# Tuning an antibody against a phage tail protein

The target is a phage tail protein from Oscillospiraceae, possibly a single domain of it: MSKKGKIKLDIGTRSFYMDGVKRSGGYIQEETKAVNGILRNISGKAAEIFQFSGRIAPSDKAYAWAALSENGGKTINFTADGVLYSGYILSEIEMDFQPDRMIGSLMIKLRGAE

The starting antibody Fv, numbered sequentially along each chain: VH: EVQLVESGGGLVQPGGSLRLSCATSGYSFRSYYIHWVRQAPGKGLEWVASIDPVEDIINYNQRFKGRFTISLDKSKRTAYLQMNSLRAEDTAVYYCASSAFYKLEYWGQGTLVTVSS VL: DIQMTQSPSSLSASVGDRVTITCRASQSLDNGYGFLLHWYQQKPGKAPKVLISYVSRLQSGVPSRFSGSGSGTDFTLTISSLQPEDFATYYCQHYRKKLLTFGQGTKVEIK

Here is the predicted structure of the unmutated complex.
């Protein structure tokens, strides 16, 4: 599986390879696909909300739920392409699996505390 | 010490209006959705609305369509519920609550709204 | 819309009894990856508090006599040995697509 152009999102001990990120809560920007693993930051400020989007195989849904939901609602740190973000809460996980498609969608939302 | 404190309840005539307030403190305001939940006397809990304090995304129970409006004042860390065209069946204790991940973790003490002639 | 029906609506039991409360959904709560079903306890004159989240996760500070289980449409809250402080009304709550729905409640009285 190629990881080129993906954002490596680390939450706890688990990694997710995401297609894009949207930032909001002070400076709102379009979904941004990572370029060479570097996240774009419009103002140099950390976003109040990070929303990562990507794809997930149906066979991975239980793993993703177990890995993500154990951190749900807790204050955590996460890493995106090697950049550490501190004091965030995992606030939403959405997965959508269409019956006639081989791959589902995954959304992970993190909300800044500080 | 997380605190949510509702205020603005009272006696109001049918057809009237009332604005409830939910003052929050002791947690990261931007990290939690704020909800209103009501409980009629002797009855169960009924979810009313929620608001995202950062993106201003709002969701309503369709039962209250057009009559109730949730809003925020971020500088005061306060949520509001504007209730219009009140009916006797709107008599309830109104709670505010906050959620970080799909469950209502913190609750206020509630404020009583009585709709009666 | 999903309707949540609790059974029984009320019950009376002795200290030390095992109490079982059920919550039945009008359709499966499977959202494709998990169940967003929670249990709350509400004592008279007080706001509710979370007891159990995500079917079976005991909230911090909640005594281990409380437990939850279930899947699909049927969910259960169990109190293994009822204590005097467990007088309360218990609610299940489901989250789906940013909407929240409560069951009608189960009142537990100790006799």
């Amino acid at each position: 599986m190629s990881k080129k152009g993906k954002i490596k999102l680390d939450i706890g001990t688990r990694s997710f390879y995401m297609d894009g990120v949207k930032r909001s809560g002070g400076y709102i920007q379009e979904e941004t696909k990572a370029v060479n693993g570097i996240l774009r930051n419009i103002s140099g400020k950390a976003a109040e909300i990070f929303q990562f989007s990507g794809r997930i195989a149906p066979s991975d849904k239980a793993y993703a739920w177990a890995a993500l939901s154990e951190n749900g609602g807790k204050t955590i740190n996460f890493t995106a392409d090697g950049v550490l973000y501190s004091g965030y809460i995992l606030s939403e996980i959405e997965m959508d699996f269409q019956p006639d498609r081989m791959i589902g969608s995954l959304m992970i939302k993190l909300r800044g505390a500080e | 010490e997380v605190q949510l404190v509702e205020s603005g309840g009272g006696l109001v005539q049918p057809g009237g209006s009332l604005r409830l307030s939910c003052a929050t403190s002791g947690y990261s305001f931007r990290s939690y959705y704020i909800h209103w939940v009501r409980q009629a006397p002797g009855k169960g809990l009924e979810w009313v609305a929620s608001i995202d304090p950062v993106e201003d995304i709002i969701n309503y129970n369709q039962r209250f369509k057009g009559r109730f409006t949730i809003s925020l004042d971020k500088s005061k860390r306060t949520a509001y519920l504007q209730m219009n065209s009140l009916r006797a069946e709107d008599t309830a204790v109104y709670y505010c609550a906050s959620s970080a991940f799909y469950k209502l973790e913190y609750w206020g003490q509630g404020t009583l709204v009585t709709v009666s002639s | 819309d999903i309707q949540m029906t609790q059974s029984p609506s009320s019950l009376s039991a002795s200290v030390g009894d095992r109490v079982t409360i059920t919550c039945r959904a009008s359709q499966s709560l499977d959202n494709g990856y998990g169940f967003l079903l929670h249990w709350y306890q509400q004592k008279p004159g007080k706001a509710p508090k979370v007891l159990i989240s995500y079917v079976s996760r005991l909230q911090s500070g909640v005594p281990s006599r409380f437990s939850g289980s279930g899947s699909g449409t049927d969910f259960t809250l169990t109190i293994s040995s009822l204590q005097p402080e467990d007088f309360a009304t218990y609610y299940c709550q489901h989250y789906r697509k940013k909407l929240l729905t409560f069951g009608q409640g189960t009142k537990v009285e100790i006799k």

Every structure and effect described here is a computed prediction, with no binding measurements behind it.

## 1. Heavy S28Y

Q: What does heavy S28Y do in CDR-H1?

A: It is predicted to boost binding. Serine touches only target A113, while tyrosine also reaches E114 and hydrogen-bonds to E48. A long ring with a polar tip seems to suit the target's chain end. This variant becomes the running best.

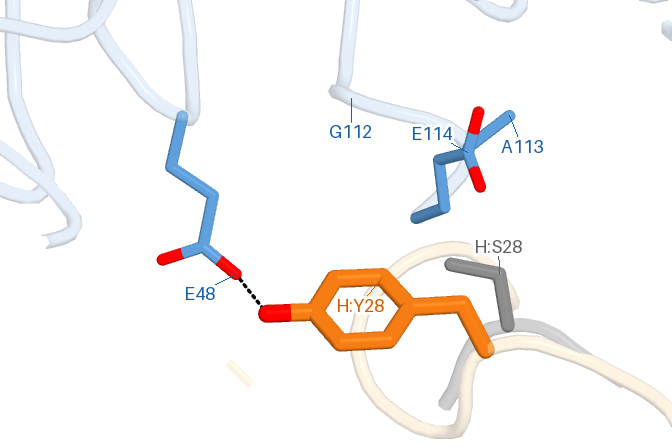
Heavy S28Y beside target E48 and G112 to E114, with the old side chain gray, the new one orange and the target blue. Dashes in these pictures mark polar contacts in a single prediction; the text counts only contacts that most of the models share.

## 2. Heavy S31N

Q: How does heavy S31N fare in the same loop?

A: The variant is predicted to bind more weakly. Serine hydrogen-bonds to the backbone of target G112; asparagine bonds to the E114 backbone instead and rests against I89 and A113. Heavy Y28 loses E48 and A113, and heavy Y32 loses I89, so the larger side chain may displace its neighbors.

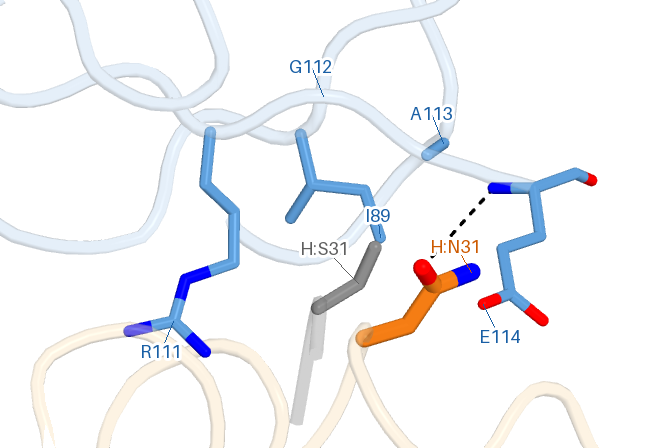
Heavy S31N with target I89 and R111 to E114.

## 3. Light Y33R/R57T

Q: What happens with light Y33R/R57T?

A: The calculation strongly disfavors it, and no reliable complex emerges. In the running best, light Y33 lies against target K61, W65 and I93 to M95, and bonds to the I93 backbone. Light R57 hydrogen-bonds to target S69 and pairs with E70. Arginine may fit the ring's site poorly and threonine is probably too short, but their effects cannot be separated.

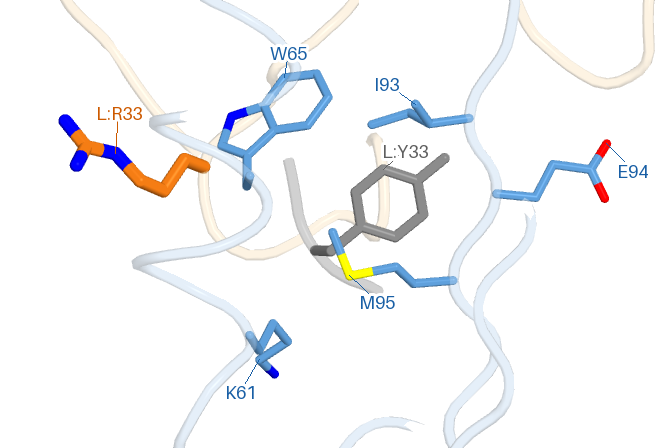
Light Y33R laid onto the earlier design's pose, with target K61, W65 and I93 to M95.

## 4. Heavy Y33F and light Y33G

Q: What comes of heavy Y33F together with light Y33G?

A: The pair is inferior by the score. Heavy F33 still leans on target R111 but has no hydroxyl to bond with it or with E92. Light G33 gives up the tyrosine's broad contact and only grazes target K61 and W65. Light Y54 also leaves W65. Either mutation could contribute.

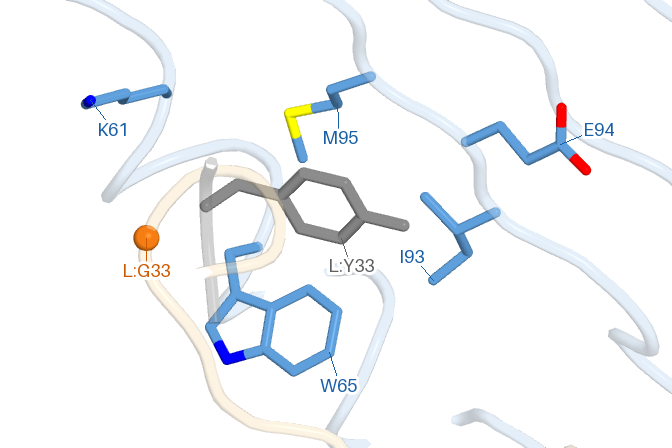
Light Y33G with target K61, W65 and I93 to M95.

## 5. Heavy Y28D/Y102D

Q: How does the antibody respond to heavy Y28D/Y102D?

A: It is predicted to bind far more weakly, with no dependable pose. Heavy Y28 ordinarily contacts target E48 and E114, while heavy Y102 in CDR-H3 lies against E92 and bonds to the I93 backbone. Both mutations replace a ring with a negative charge near glutamates, so lost packing and repulsion are plausible causes.

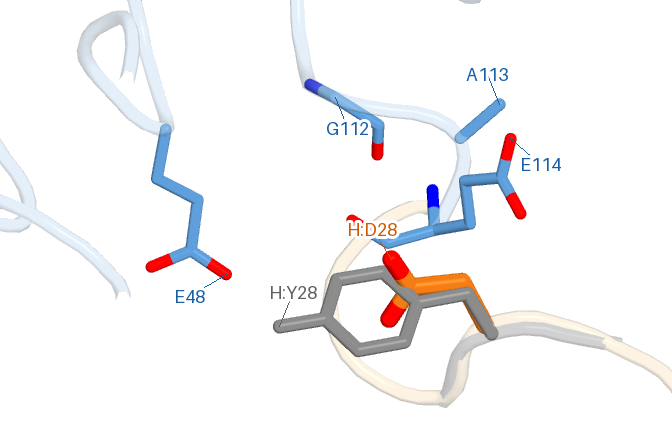
Heavy Y28D laid onto the earlier design's pose, with target E48 and G112 to E114.

## 6. Heavy Y32G

Q: What is the effect of heavy Y32G?

A: It is predicted to diminish binding. The tyrosine covers hydrophobic target I89, whereas glycine merely brushes R111. Hydrogen bonds from heavy Y28 to target E48 and heavy Y33 to target R111 also disappear, hinting that glycine unsettles CDR-H1.

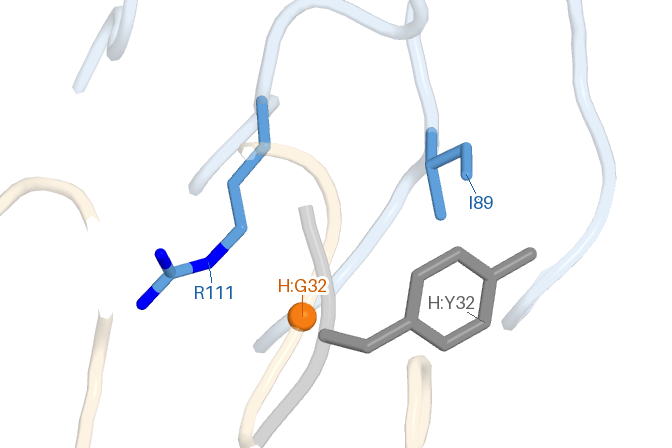
Heavy Y32G with target I89 and R111.

## 7. Heavy R30Y and light R57N

Q: How do heavy R30Y and light R57N perform together?

A: The calculation disfavors them. Heavy position 30 exchanges a salt bridge with target E48 for packing against I28 and A47. Light N57, in CDR-L2, keeps none of the arginine's contacts with target S69 and E70. One mutation trades contacts and the other just loses them, though neither is isolated here.

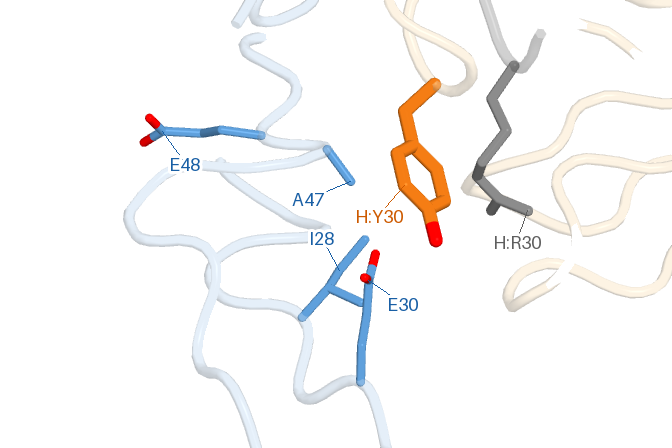
Heavy R30Y with target I28, E30, A47 and E48.

## 8. Heavy S99L and light G34M

Q: What follows from heavy S99L plus light G34M?

A: The variant is predicted to bind more tightly. Light G34 hardly reaches target W65, but methionine settles against it, a natural pairing of a flexible hydrophobic chain and an aromatic ring. Heavy F101 gains target W65 and S69 while losing G73. Heavy position 99 has no lasting target contact before or after, so any contribution is probably indirect. Both mutations join the running best.

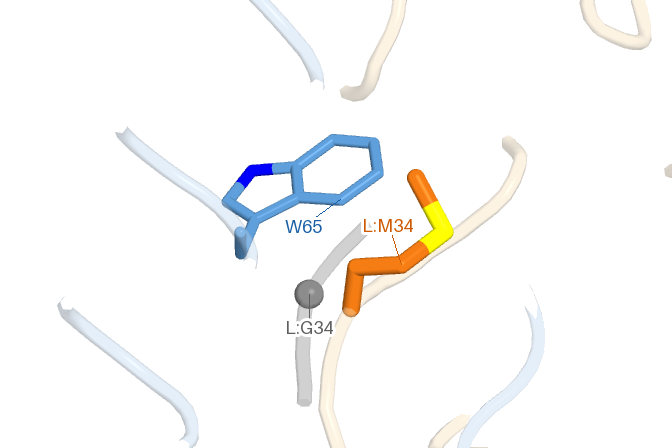
Light G34M with target W65.

## 9. Heavy Y28D/Y32H

Q: Where does heavy Y28D/Y32H leave the design?

A: It is about level by the score, and the running best stays. Heavy H32 loses target I89. Heavy D28 keeps A113 and E114 and bonds to the E114 backbone, despite the nearby like charge. Heavy F29 and R30 add hydrogen bonds at the target's chain end, perhaps offsetting the losses. Since aspartate is tolerated here, Y102D becomes the likelier problem in variant 5.

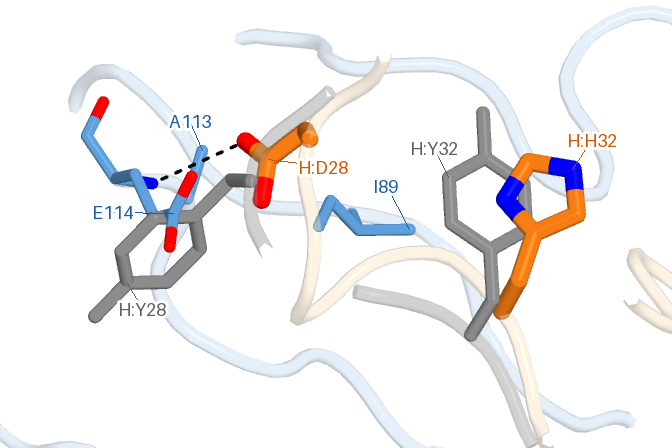
Heavy Y28D/Y32H with target I89, A113 and E114, the old binder laid onto the new pose.

## 10. Heavy Y33F and light G32R

Q: What about heavy Y33F combined with light G32R?

A: This combination is predicted to diminish binding. Heavy F33 loses the tyrosine's hydrogen bonds to target E92 and R111 and scarcely meets either residue. Light R32 drops glycine's backbone bond to target K61 and only skims M95, while light Y33 loses its bond to I93. A bulky positive residue near a lysine may disturb CDR-L1, but the heavy mutation could matter too.

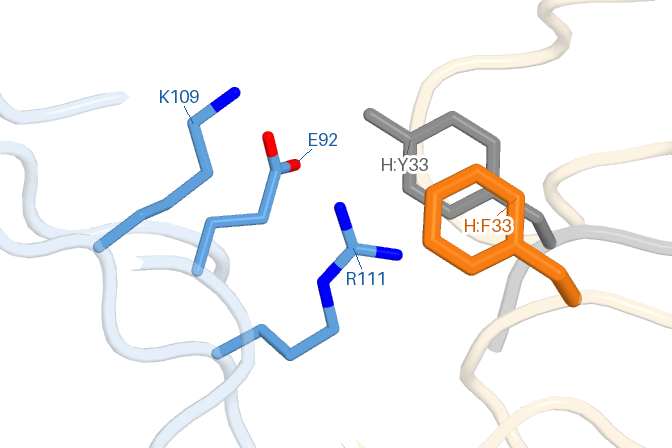
Heavy Y33F with target E92, K109 and R111.

## 11. Heavy R30Y/A100V

Q: What does the calculation make of heavy R30Y/A100V?

A: It favors the pair, which joins the running best. Heavy Y30 again trades the target E48 salt bridge for I28 and A47. In CDR-H3, heavy V100 reaches target G73, which alanine does not steadily touch. The added packing seems to outweigh even the loss of heavy Y33's hydrogen bonds to target E92 and R111. Neither mutation earns sole credit, but the result casts suspicion on light R57N in variant 7.

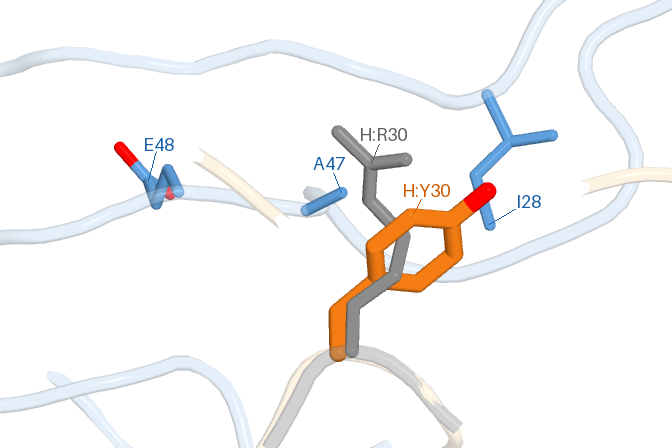
Heavy R30Y with target I28, A47 and E48.

## 12. Heavy Y28L/Y32M

Q: How does heavy Y28L/Y32M compare?

A: It is inferior by the score. In the running best, heavy Y28 now bonds to the target A46 backbone and lies against A46 and G112 to E114. Leucine abandons these for I89, and heavy M32 loses the tyrosine's contact with I89 without finding another. Hydrophobic character alone appears insufficient for this pair of sites.

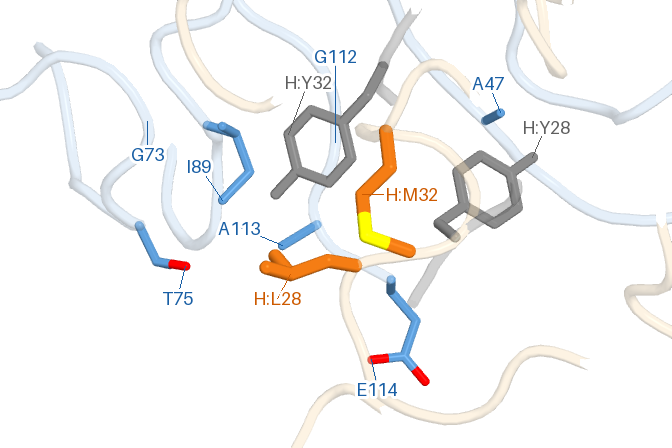
Heavy Y28L/Y32M with target A47, G73, T75, I89 and G112 to E114.

## 13. Heavy Y28F/F101L

Q: What results from heavy Y28F/F101L?

A: The variant is predicted to bind much more weakly, and its placement is uncertain. Y28F removes the hydroxyl from the residue that bonds to target A46. F101L removes a ring nestled among target W65, S69, G72 and S91 to I93. Leucine may be too small and the wrong shape for that space between helix and strand.

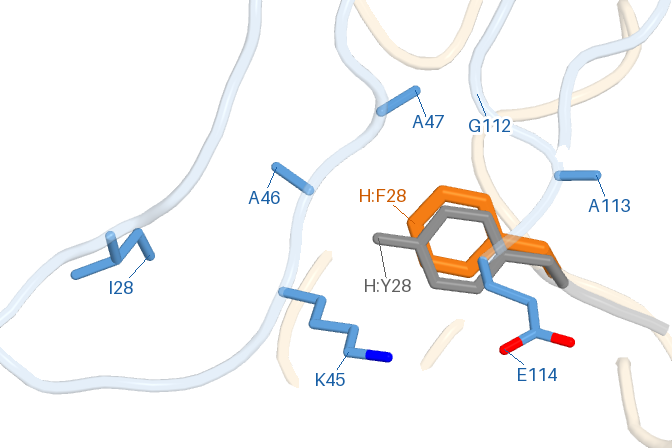
Heavy Y28F with target I28, K45 to A47 and G112 to E114.

## 14. Heavy Y28F

Q: What does heavy Y28F do alone?

A: The calculation disfavors it. Phenylalanine keeps only target A113, losing the A46 hydrogen bond and the packing against A46, G112 and E114. The hydroxyl probably holds the ring in place. The drop is smaller than in variant 13, which implicates F101L in the additional loss there.

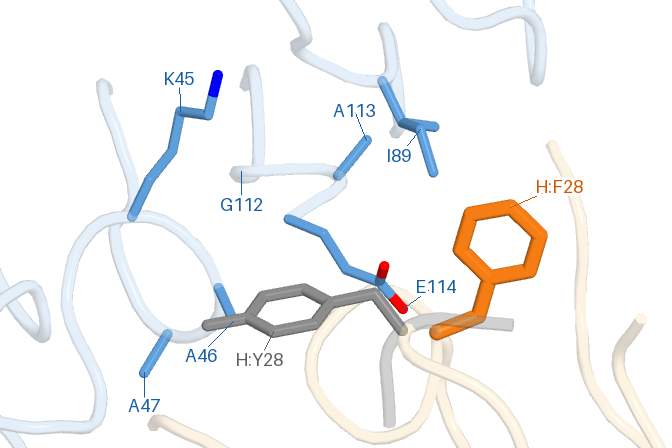
Heavy Y28F with target K45 to A47, I89 and G112 to E114.

## 15. Heavy Y32I/V100T

Q: How does heavy Y32I/V100T turn out?

A: Binding is predicted to weaken. Heavy I32 loses the tyrosine's contact with target I89, while heavy T100 touches G73 as valine does, with a more polar side chain. Heavy Y33 recovers its hydrogen bonds to target E92 and R111, yet that does not compensate. Either the missing ring or the added polarity could be responsible.

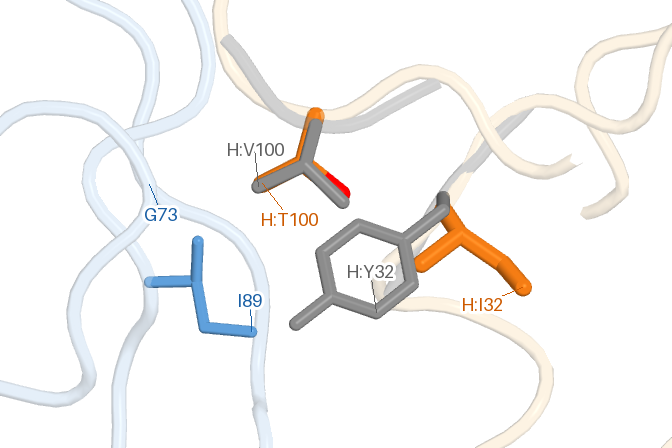
Heavy Y32I/V100T with target G73 and I89.

## 16. Heavy F101D and light G32D

Q: What happens when heavy F101D accompanies light G32D?

A: The variant is far inferior by the score and yields no trustworthy pose. Aspartate replaces the well-packed heavy F101 ring with a charge near target E92, probably a costly exchange. Light G32D may also disturb the backbone bond to target K61.

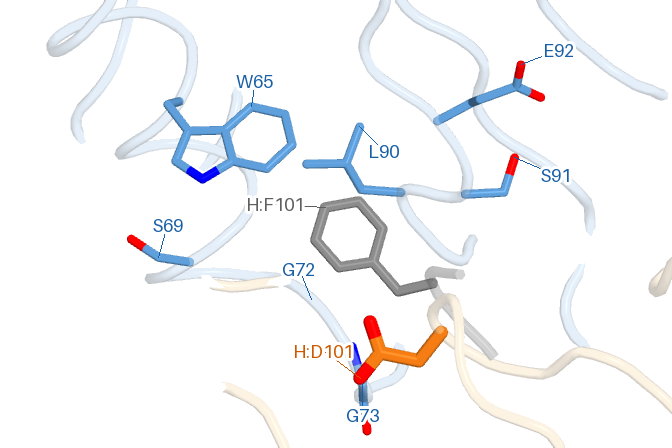
Heavy F101D with target W65, S69, G72, G73 and L90 to E92.

## What this target wants

The best design overall is variant 11, carrying heavy S28Y/R30Y/S99L/A100V and light G34M. It is predicted to bind far more tightly than the starting antibody, with a confidently modelled interface.

Its sequence: VH: EVQLVESGGGLVQPGGSLRLSCATSGYYFYSYYIHWVRQAPGKGLEWVASIDPVEDIINYNQRFKGRFTISLDKSKRTAYLQMNSLRAEDTAVYYCASLVFYKLEYWGQGTLVTVSS VL: DIQMTQSPSSLSASVGDRVTITCRASQSLDNGYMFLLHWYQQKPGKAPKVLISYVSRLQSGVPSRFSGSGSGTDFTLTISSLQPEDFATYYCQHYRKKLLTFGQGTKVEIK

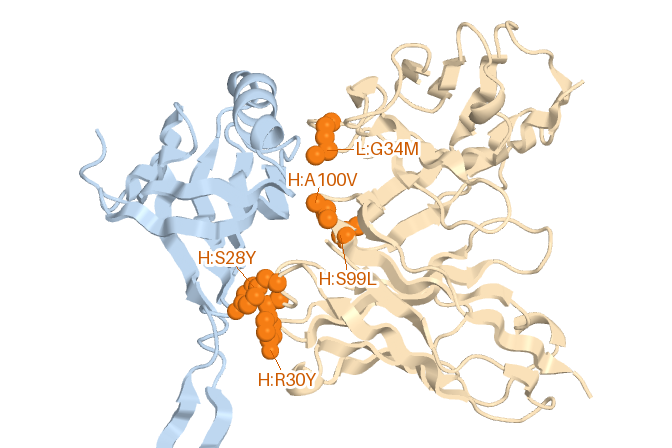
The whole final complex, with the target pale blue, the antibody pale orange and side chains that differ from the start as orange spheres.

The predictions favor aromatic residues across the target's helix and neighboring strand: heavy F101 between W65 and S91 to I93, with heavy Y102 and light Y33 bonding to the I93 backbone. Around them, they favor hydrophobic additions, introduced in pairs: light M34 on target W65 with heavy L99, and heavy V100 on target G73 with heavy Y30 on I28 and A47.

In CDR-H1, the calculation prefers tyrosine at heavy 28, reaching target A46 and the chain end, a small serine at heavy 31, and tyrosine at heavy 32 over target I89. The best design also retains light G32 by target K61, light R57 by S69, heavy Y33 on R111, and salt bridges from heavy D52, heavy E55 and light K98 to target R111, K109 and E92, respectively.

The predictions argue against removing the heavy Y28 hydroxyl, enlarging heavy S31 to asparagine or reducing heavy Y32 to glycine. The largest losses come in paired mutations that replace heavy F101, heavy Y102 or light Y33, so those rings are best kept and charges there avoided.